Mutating a minibinder at the active site of a bacterial matrixin

A glutamate flanked by three histidines marks this site. The target is a bacterial metalloprotease of the matrixin family, in which such histidines normally hold a zinc ion while the glutamate assists catalysis. All structures and binding outcomes here are computed predictions, not measurements.

The target sequence is: DKNQATIYIATRDSELVSAYKQAISNWNATGAFVLQTTDNPNADIIAKDYSDAKTQAAGVAETERNALTNRISKVTVKLNTFYLKNKQFGYDHTRIVNTAEHELGHALGLGHNDQQHSVMQSKGSHYGIQEVDIQTL

The starting binder, 70 residues long, is: SSRRRRVEAGGGEVIVDEDQLIPASEVRRYLRMVERQGIPFERLSPDTQATVLVFQAAVAEADEEERRRQ

The glutamate is the target's Glu103, and the histidines are His102, His106 and His112. The binder's second strand pairs with the target strand running from Gly59 to Asn66, and binder residues 19 to 23 continue as a loop through the cleft. Two binder helices meet the target's Ala53 to Gln56 loop and its aromatic Phe82, Tyr83 and Phe89. Each trial mutates the working design, meaning the best so far, and is compared with it.

Trial 1. E18D, Q20G, I22L and A50Q together come out behind in the prediction. In the binder's loop, Gly20 cannot reproduce the glutamine's side-chain contacts around the target's His102 and Ser125, though its backbone bonds to Tyr91 and Ser122. Leu22 still rests on the target's Tyr91 but loses the isoleucine's contacts with Gln56 and Tyr83. The binder's Asp18 settles against target Ala57, and Gln50 keeps the alanine's partners. A looser loop is a plausible cause, but no single mutation can be blamed. The starting sequence remains the working design.

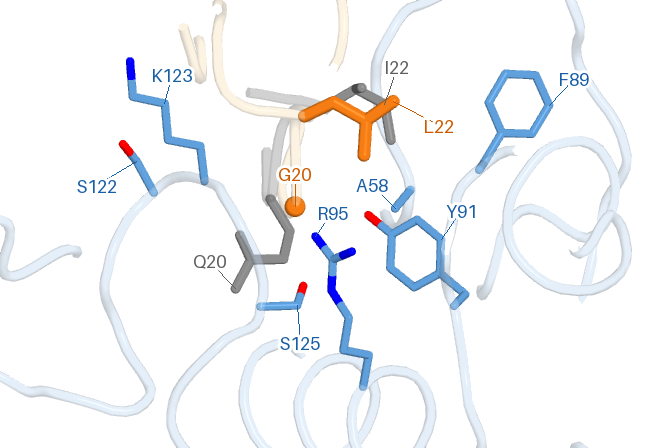
Q20G and I22L, with old side chains in gray, new ones in orange and target residues, including Ala58, Tyr91 and Ser122, in blue. Each close-up shows one of several predicted models, with close polar atoms joined by dashes; the discussion ignores those that don't recur across predictions.

Trial 2. E13V leaves the prediction about where it was. On the binder's second strand, glutamate and valine make the same backbone hydrogen bond with the target's Arg65. Strand pairing uses main-chain atoms, which probably explains why the charge can go with so little effect. The mutation is not kept.

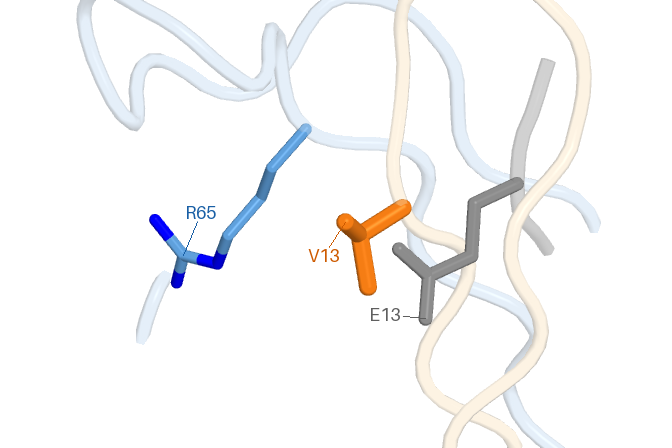
E13V beside the target's Arg65.

Trial 3. With T51V, the design comes out ahead in the prediction. Thr51, in the binder's second helix, lay against the target's Phe82 and hydrogen-bonded to the backbone of Ala53. Valine has nearly the same shape, with a methyl replacing the hydroxyl. It keeps Phe82, adds Tyr83 and bonds to Ala53 through its own backbone. A fully nonpolar side chain seems to suit these aromatic rings better, and Val51 enters the working design.

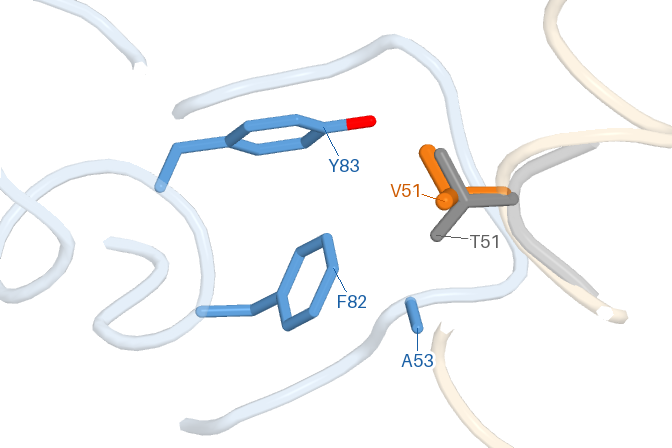
T51V with the target's Ala53, Phe82 and Tyr83.

Trial 4. A58L falls far behind in the prediction. The binder's Ala58, further along the second helix, only grazed the target's Gln56. With leucine there, the complex cannot be modelled with confidence, so no new contacts can be described. The position may have too little room for a larger side chain, and alanine stays.

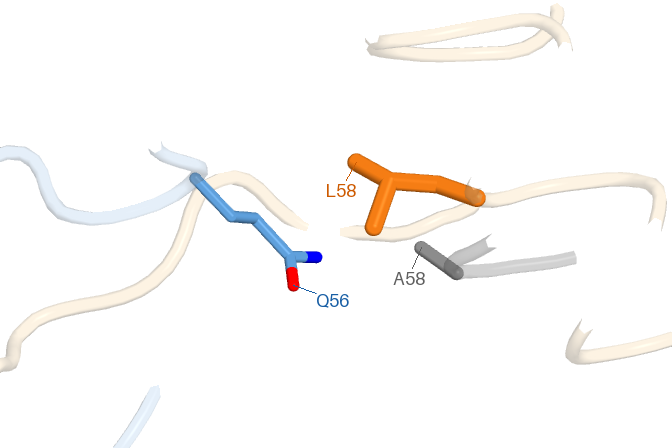
A58L near the target's Gln56.

Trial 5. For L21F, the predicted outcome is essentially a tie. In the binder's loop, phenylalanine preserves the leucine's packing on the target's Gln56 and Ala57 and its backbone bonds with Ser122 and Gly124. Contact with target Lys123 is lost, as is the packing of binder Ile22 on Gln56. Either hydrophobic side chain apparently serves, and the working design retains leucine.

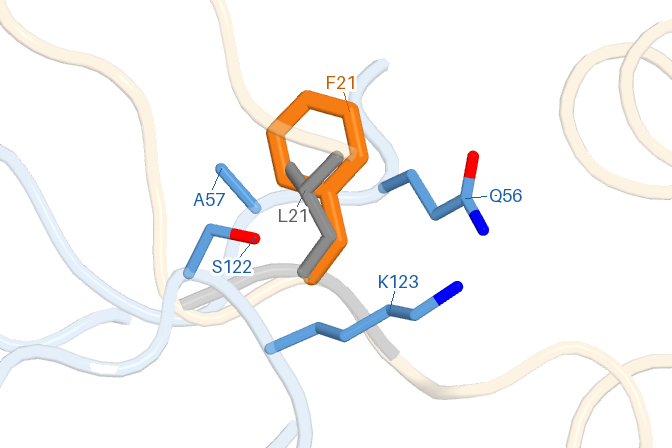
L21F among the target's Gln56, Ala57, Ser122 and Lys123.

Trial 6. Y30R puts the design far behind in the prediction. Tyr30, in the binder's first helix, rested on the target's Phe89, and the arginine variant yields no reliable arrangement of the two proteins. A flexible, charged side chain is probably a poor substitute for a ring against this nonpolar surface. The mutation is discarded.

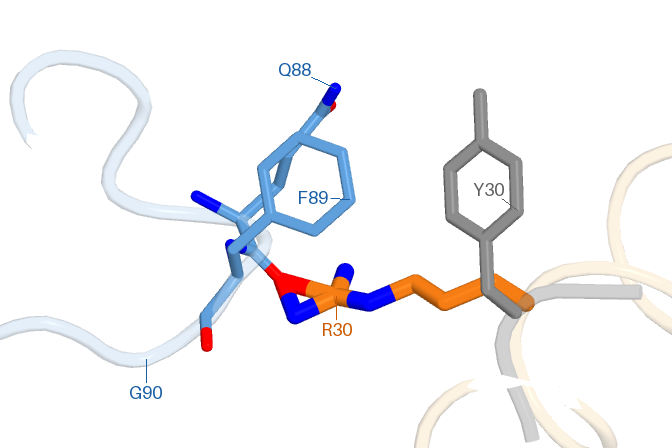
Y30R near the target's Gln88, Phe89 and Gly90.

Trial 7. D19G moves ahead in the prediction. Asp19, at the start of the binder's loop, hydrogen-bonded to the target's His102, His106 and His112, but also held its negative charge close to Glu103. Glycine gives up the histidine bonds and a backbone bond to target Ala58, keeping the one to Gly59. Meanwhile the binder's Gln20 gains contacts with target Val119 and Gly124. Relief of charge repulsion may outweigh the lost bonds, and glycine's flexibility could also help the loop settle. Gly19 joins Val51 in the working design.

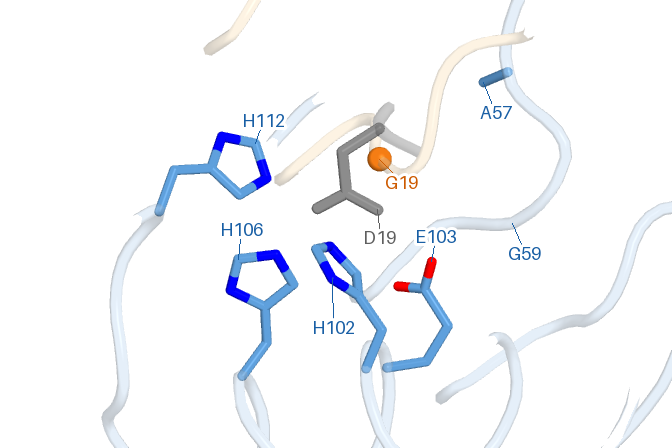
D19G with the target's Gly59, His102, Glu103, His106 and His112.

Trial 8. After F55Y, the design trails far behind in the prediction. Phe55, in the binder's second helix, packed against the target's Tyr83 and Phe89, whereas tyrosine holds no lasting contact. The binder's Val51 also loses target Tyr83, and the backbones of its Gly11 and Ile22 lose bonds to Ala67 and Gln56. The added hydroxyl presumably finds neither room nor a partner among the rings, unsettling the wider interface. Phenylalanine is retained.

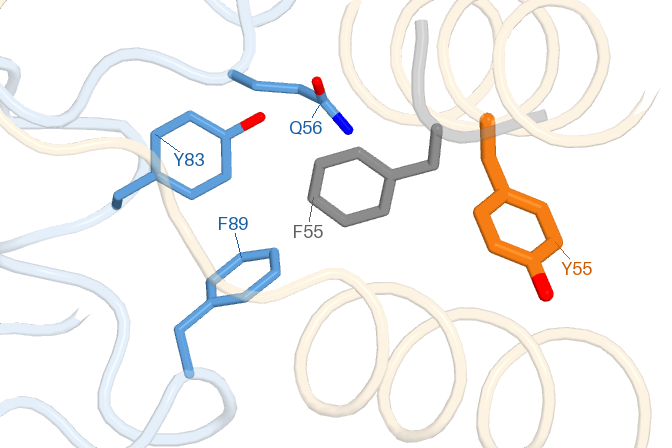
F55Y with the target's Gln56, Tyr83 and Phe89.

Trial 9. The prediction places D17E behind the working design. On the binder's second strand, glutamate keeps the aspartate's backbone bond with the target's Ala61 and its packing on His106, and adds a hydrogen bond to that histidine. These contacts do not explain the setback, a reminder that an extra bond need not improve a design. Asp17 stays.

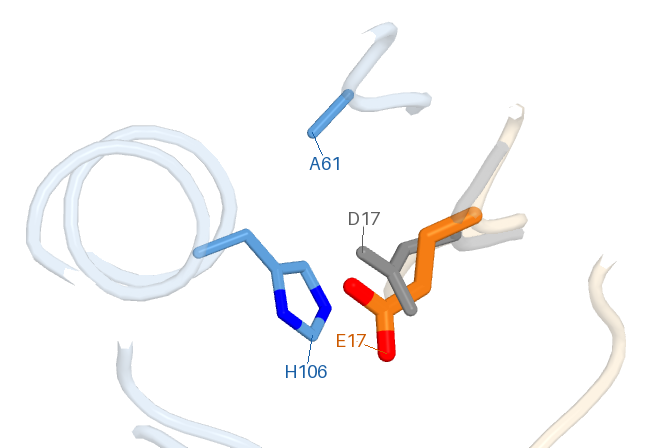
D17E beside the target's Ala61 and His106.

Trial 10. Q20D comes out roughly level in the prediction. The binder's Gln20 hydrogen-bonded to the target's His102 and to the backbones of Val119, Gln121 and Gly124. The shorter aspartate bonds instead to Thr99 and Ser125, while still touching His102 and pairing with the backbone of Ala58. The glutamine's particular network therefore looks replaceable, but the mutation is not adopted.

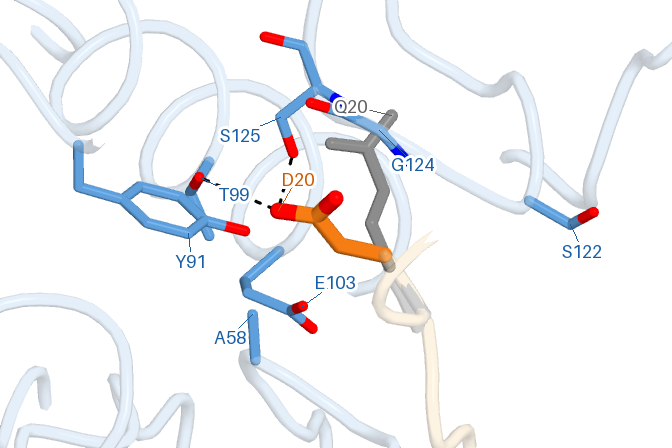
Q20D among target residues including Ala58, Thr99, Glu103 and Ser125.

Trial 11. V14Y lands far behind in the prediction. Val14, on the binder's second strand, lay against the target's Glu62 and Glu64, and tyrosine touches only Glu64. The nearby backbone bond from binder Gly11 to target Ala67 disappears, although binder Glu18 and Gln20 gain packing on target Ala57 and Ser122. A bulky ring may disturb strand pairing that the compact, branched valine supports. The working design is unchanged.

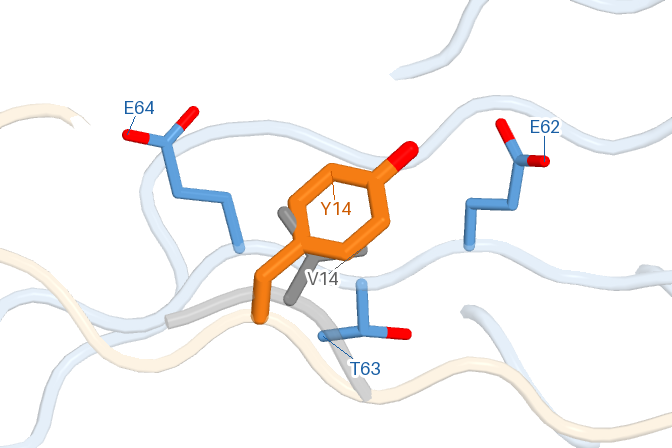
V14Y beside the target's Glu62, Thr63 and Glu64.

Trial 12. Combining R3L, Q20A, R29E and M33R brings the design out ahead in the prediction. Near the binder's amino terminus, Leu3 packs on the target's His112, where arginine had no stable contact. Ala20 sheds the glutamine's side-chain bonds, but its backbone bonds to the target's Ala58, His102 and Glu103, and it touches Lys123. In the binder's first helix, Arg33 bonds to the backbone of target Gln88, which methionine only brushed, while position 29 makes no persistent contact before or after. Nonpolar cover for His112 or a simpler fit in the cleft could help, but the credit cannot be divided. All four mutations are carried forward.

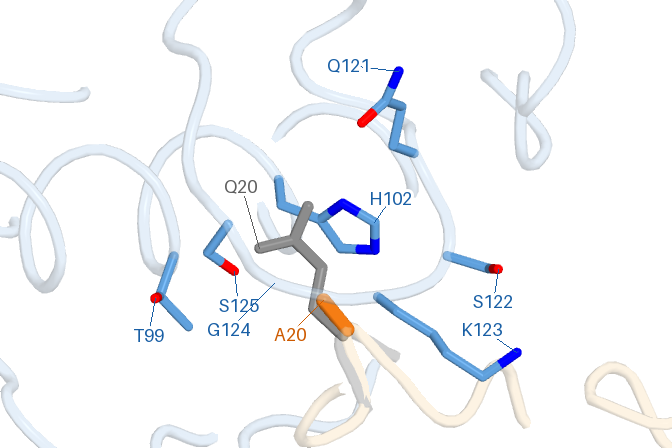
Q20A with target residues including Thr99, His102 and Lys123.

Trial 13. R6N, G11A, E13L and A58Q, made together, leave the design far behind in the prediction. The binder's position 6 has no stable target contact either way, and Ala11 and Leu13 preserve the backbone bonds with target Ala67 and Arg65. The binder's Gln58 now packs on and hydrogen-bonds to target Gln56, but Val51, in the same helix, loses its hold on target Ala53 and Tyr83. Crowding at position 58 would agree with trial 4, although the other mutations, including the loss of a flexible loop glycine, cannot be excluded. None is kept.

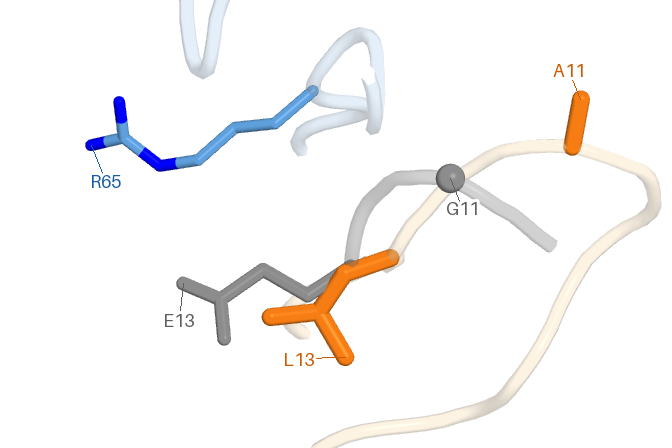
E13L and G11A with the target's Arg65.

Trial 14. Y30N comes out behind in the prediction. The binder's Asn30 still touches the target's Phe89, as tyrosine did, but a small polar amide offers much less nonpolar surface than a ring. Together with the arginine variant, this suggests that the position benefits from broad aromatic packing. Tyr30 remains.

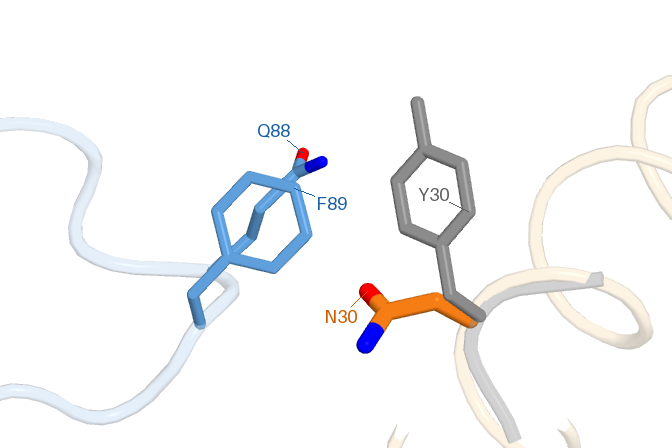
Y30N beside the target's Gln88 and Phe89.

Trial 15. R33T makes little difference to the prediction. Threonine in the binder's first helix loses the arginine's hydrogen bond to the backbone of target Gln88 and forms no steady replacement. That bond thus seems dispensable, and is unlikely to account for the gain in trial 12. The working design keeps Arg33.

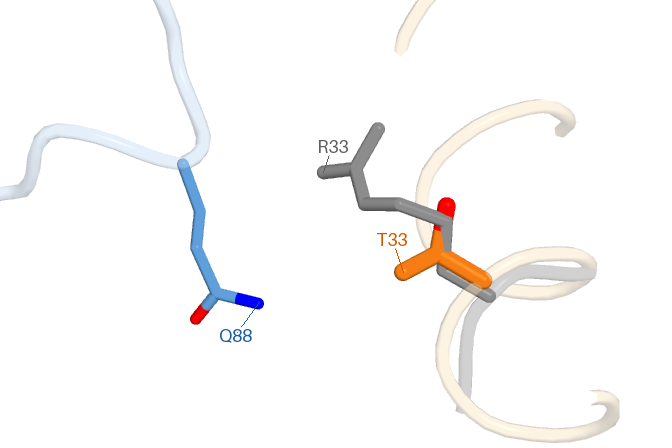
R33T near the target's Gln88.

Trial 16. With P23D, the design drops far behind in the prediction. Aspartate in the binder's loop keeps the proline's packing on the target's Gly124 and adds a hydrogen bond to His126. Its neighbors shift, however: binder Ile22 trades target Tyr91 for Phe89, Ala20 trades Lys123 for His102, and Val51 loses its backbone bond to Ala53. Proline's rigid ring probably holds the loop in a shape that fits the cleft, and the mutation is dropped.

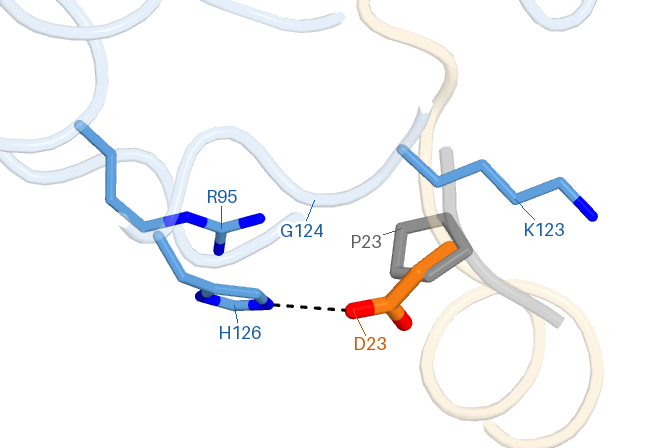
P23D with the target's Arg95, Lys123, Gly124 and His126.

The best design overall is the one from trial 12, carrying R3L, D19G, Q20A, R29E, M33R and T51V. It comes out far ahead of the start in the prediction, with a confidently modelled interface.

Its sequence is: SSLRRRVEAGGGEVIVDEGALIPASEVREYLRRVERQGIPFERLSPDTQAVVLVFQAAVAEADEEERRRQ

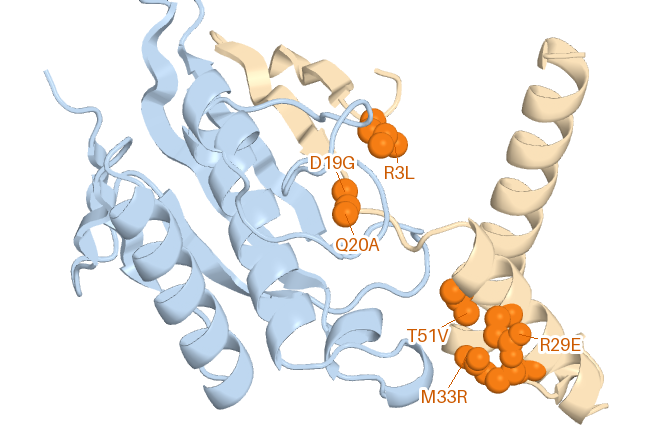
The whole final complex, with the target in pale blue, the binder in pale orange and side chains that differ from the start as orange spheres.

For this target, the predictions favor a binder whose backbone does much of the hydrogen bonding, with positions 11, 13, 15, 17 and 19 running along the target from Ala67 to Gly59. Binder position 13 tolerates valine, while compact Val14 and Asp17 are preferred to tyrosine and glutamate. In the cleft, glycine at binder position 19 is favored over an acid close to the target's Glu103. The binder's loop then does well with alanine at 20, where glutamine and aspartate also serve, a hydrophobic residue at 21 and a rigid proline at 23. Ile22 and Leu3 supply nonpolar contacts, though neither was tested alone.

The target's Phe82, Tyr83 and Phe89 appear to want closely fitted nonpolar or aromatic partners, supplied by the binder's Val51, Phe55 and Tyr30. The predictions argue against an added hydroxyl at binder position 55, arginine or asparagine at 30, and added bulk at 14 or 58. They also give little reason to pursue an extra side-chain hydrogen bond at the expense of backbone pairing, loop shape or aromatic packing.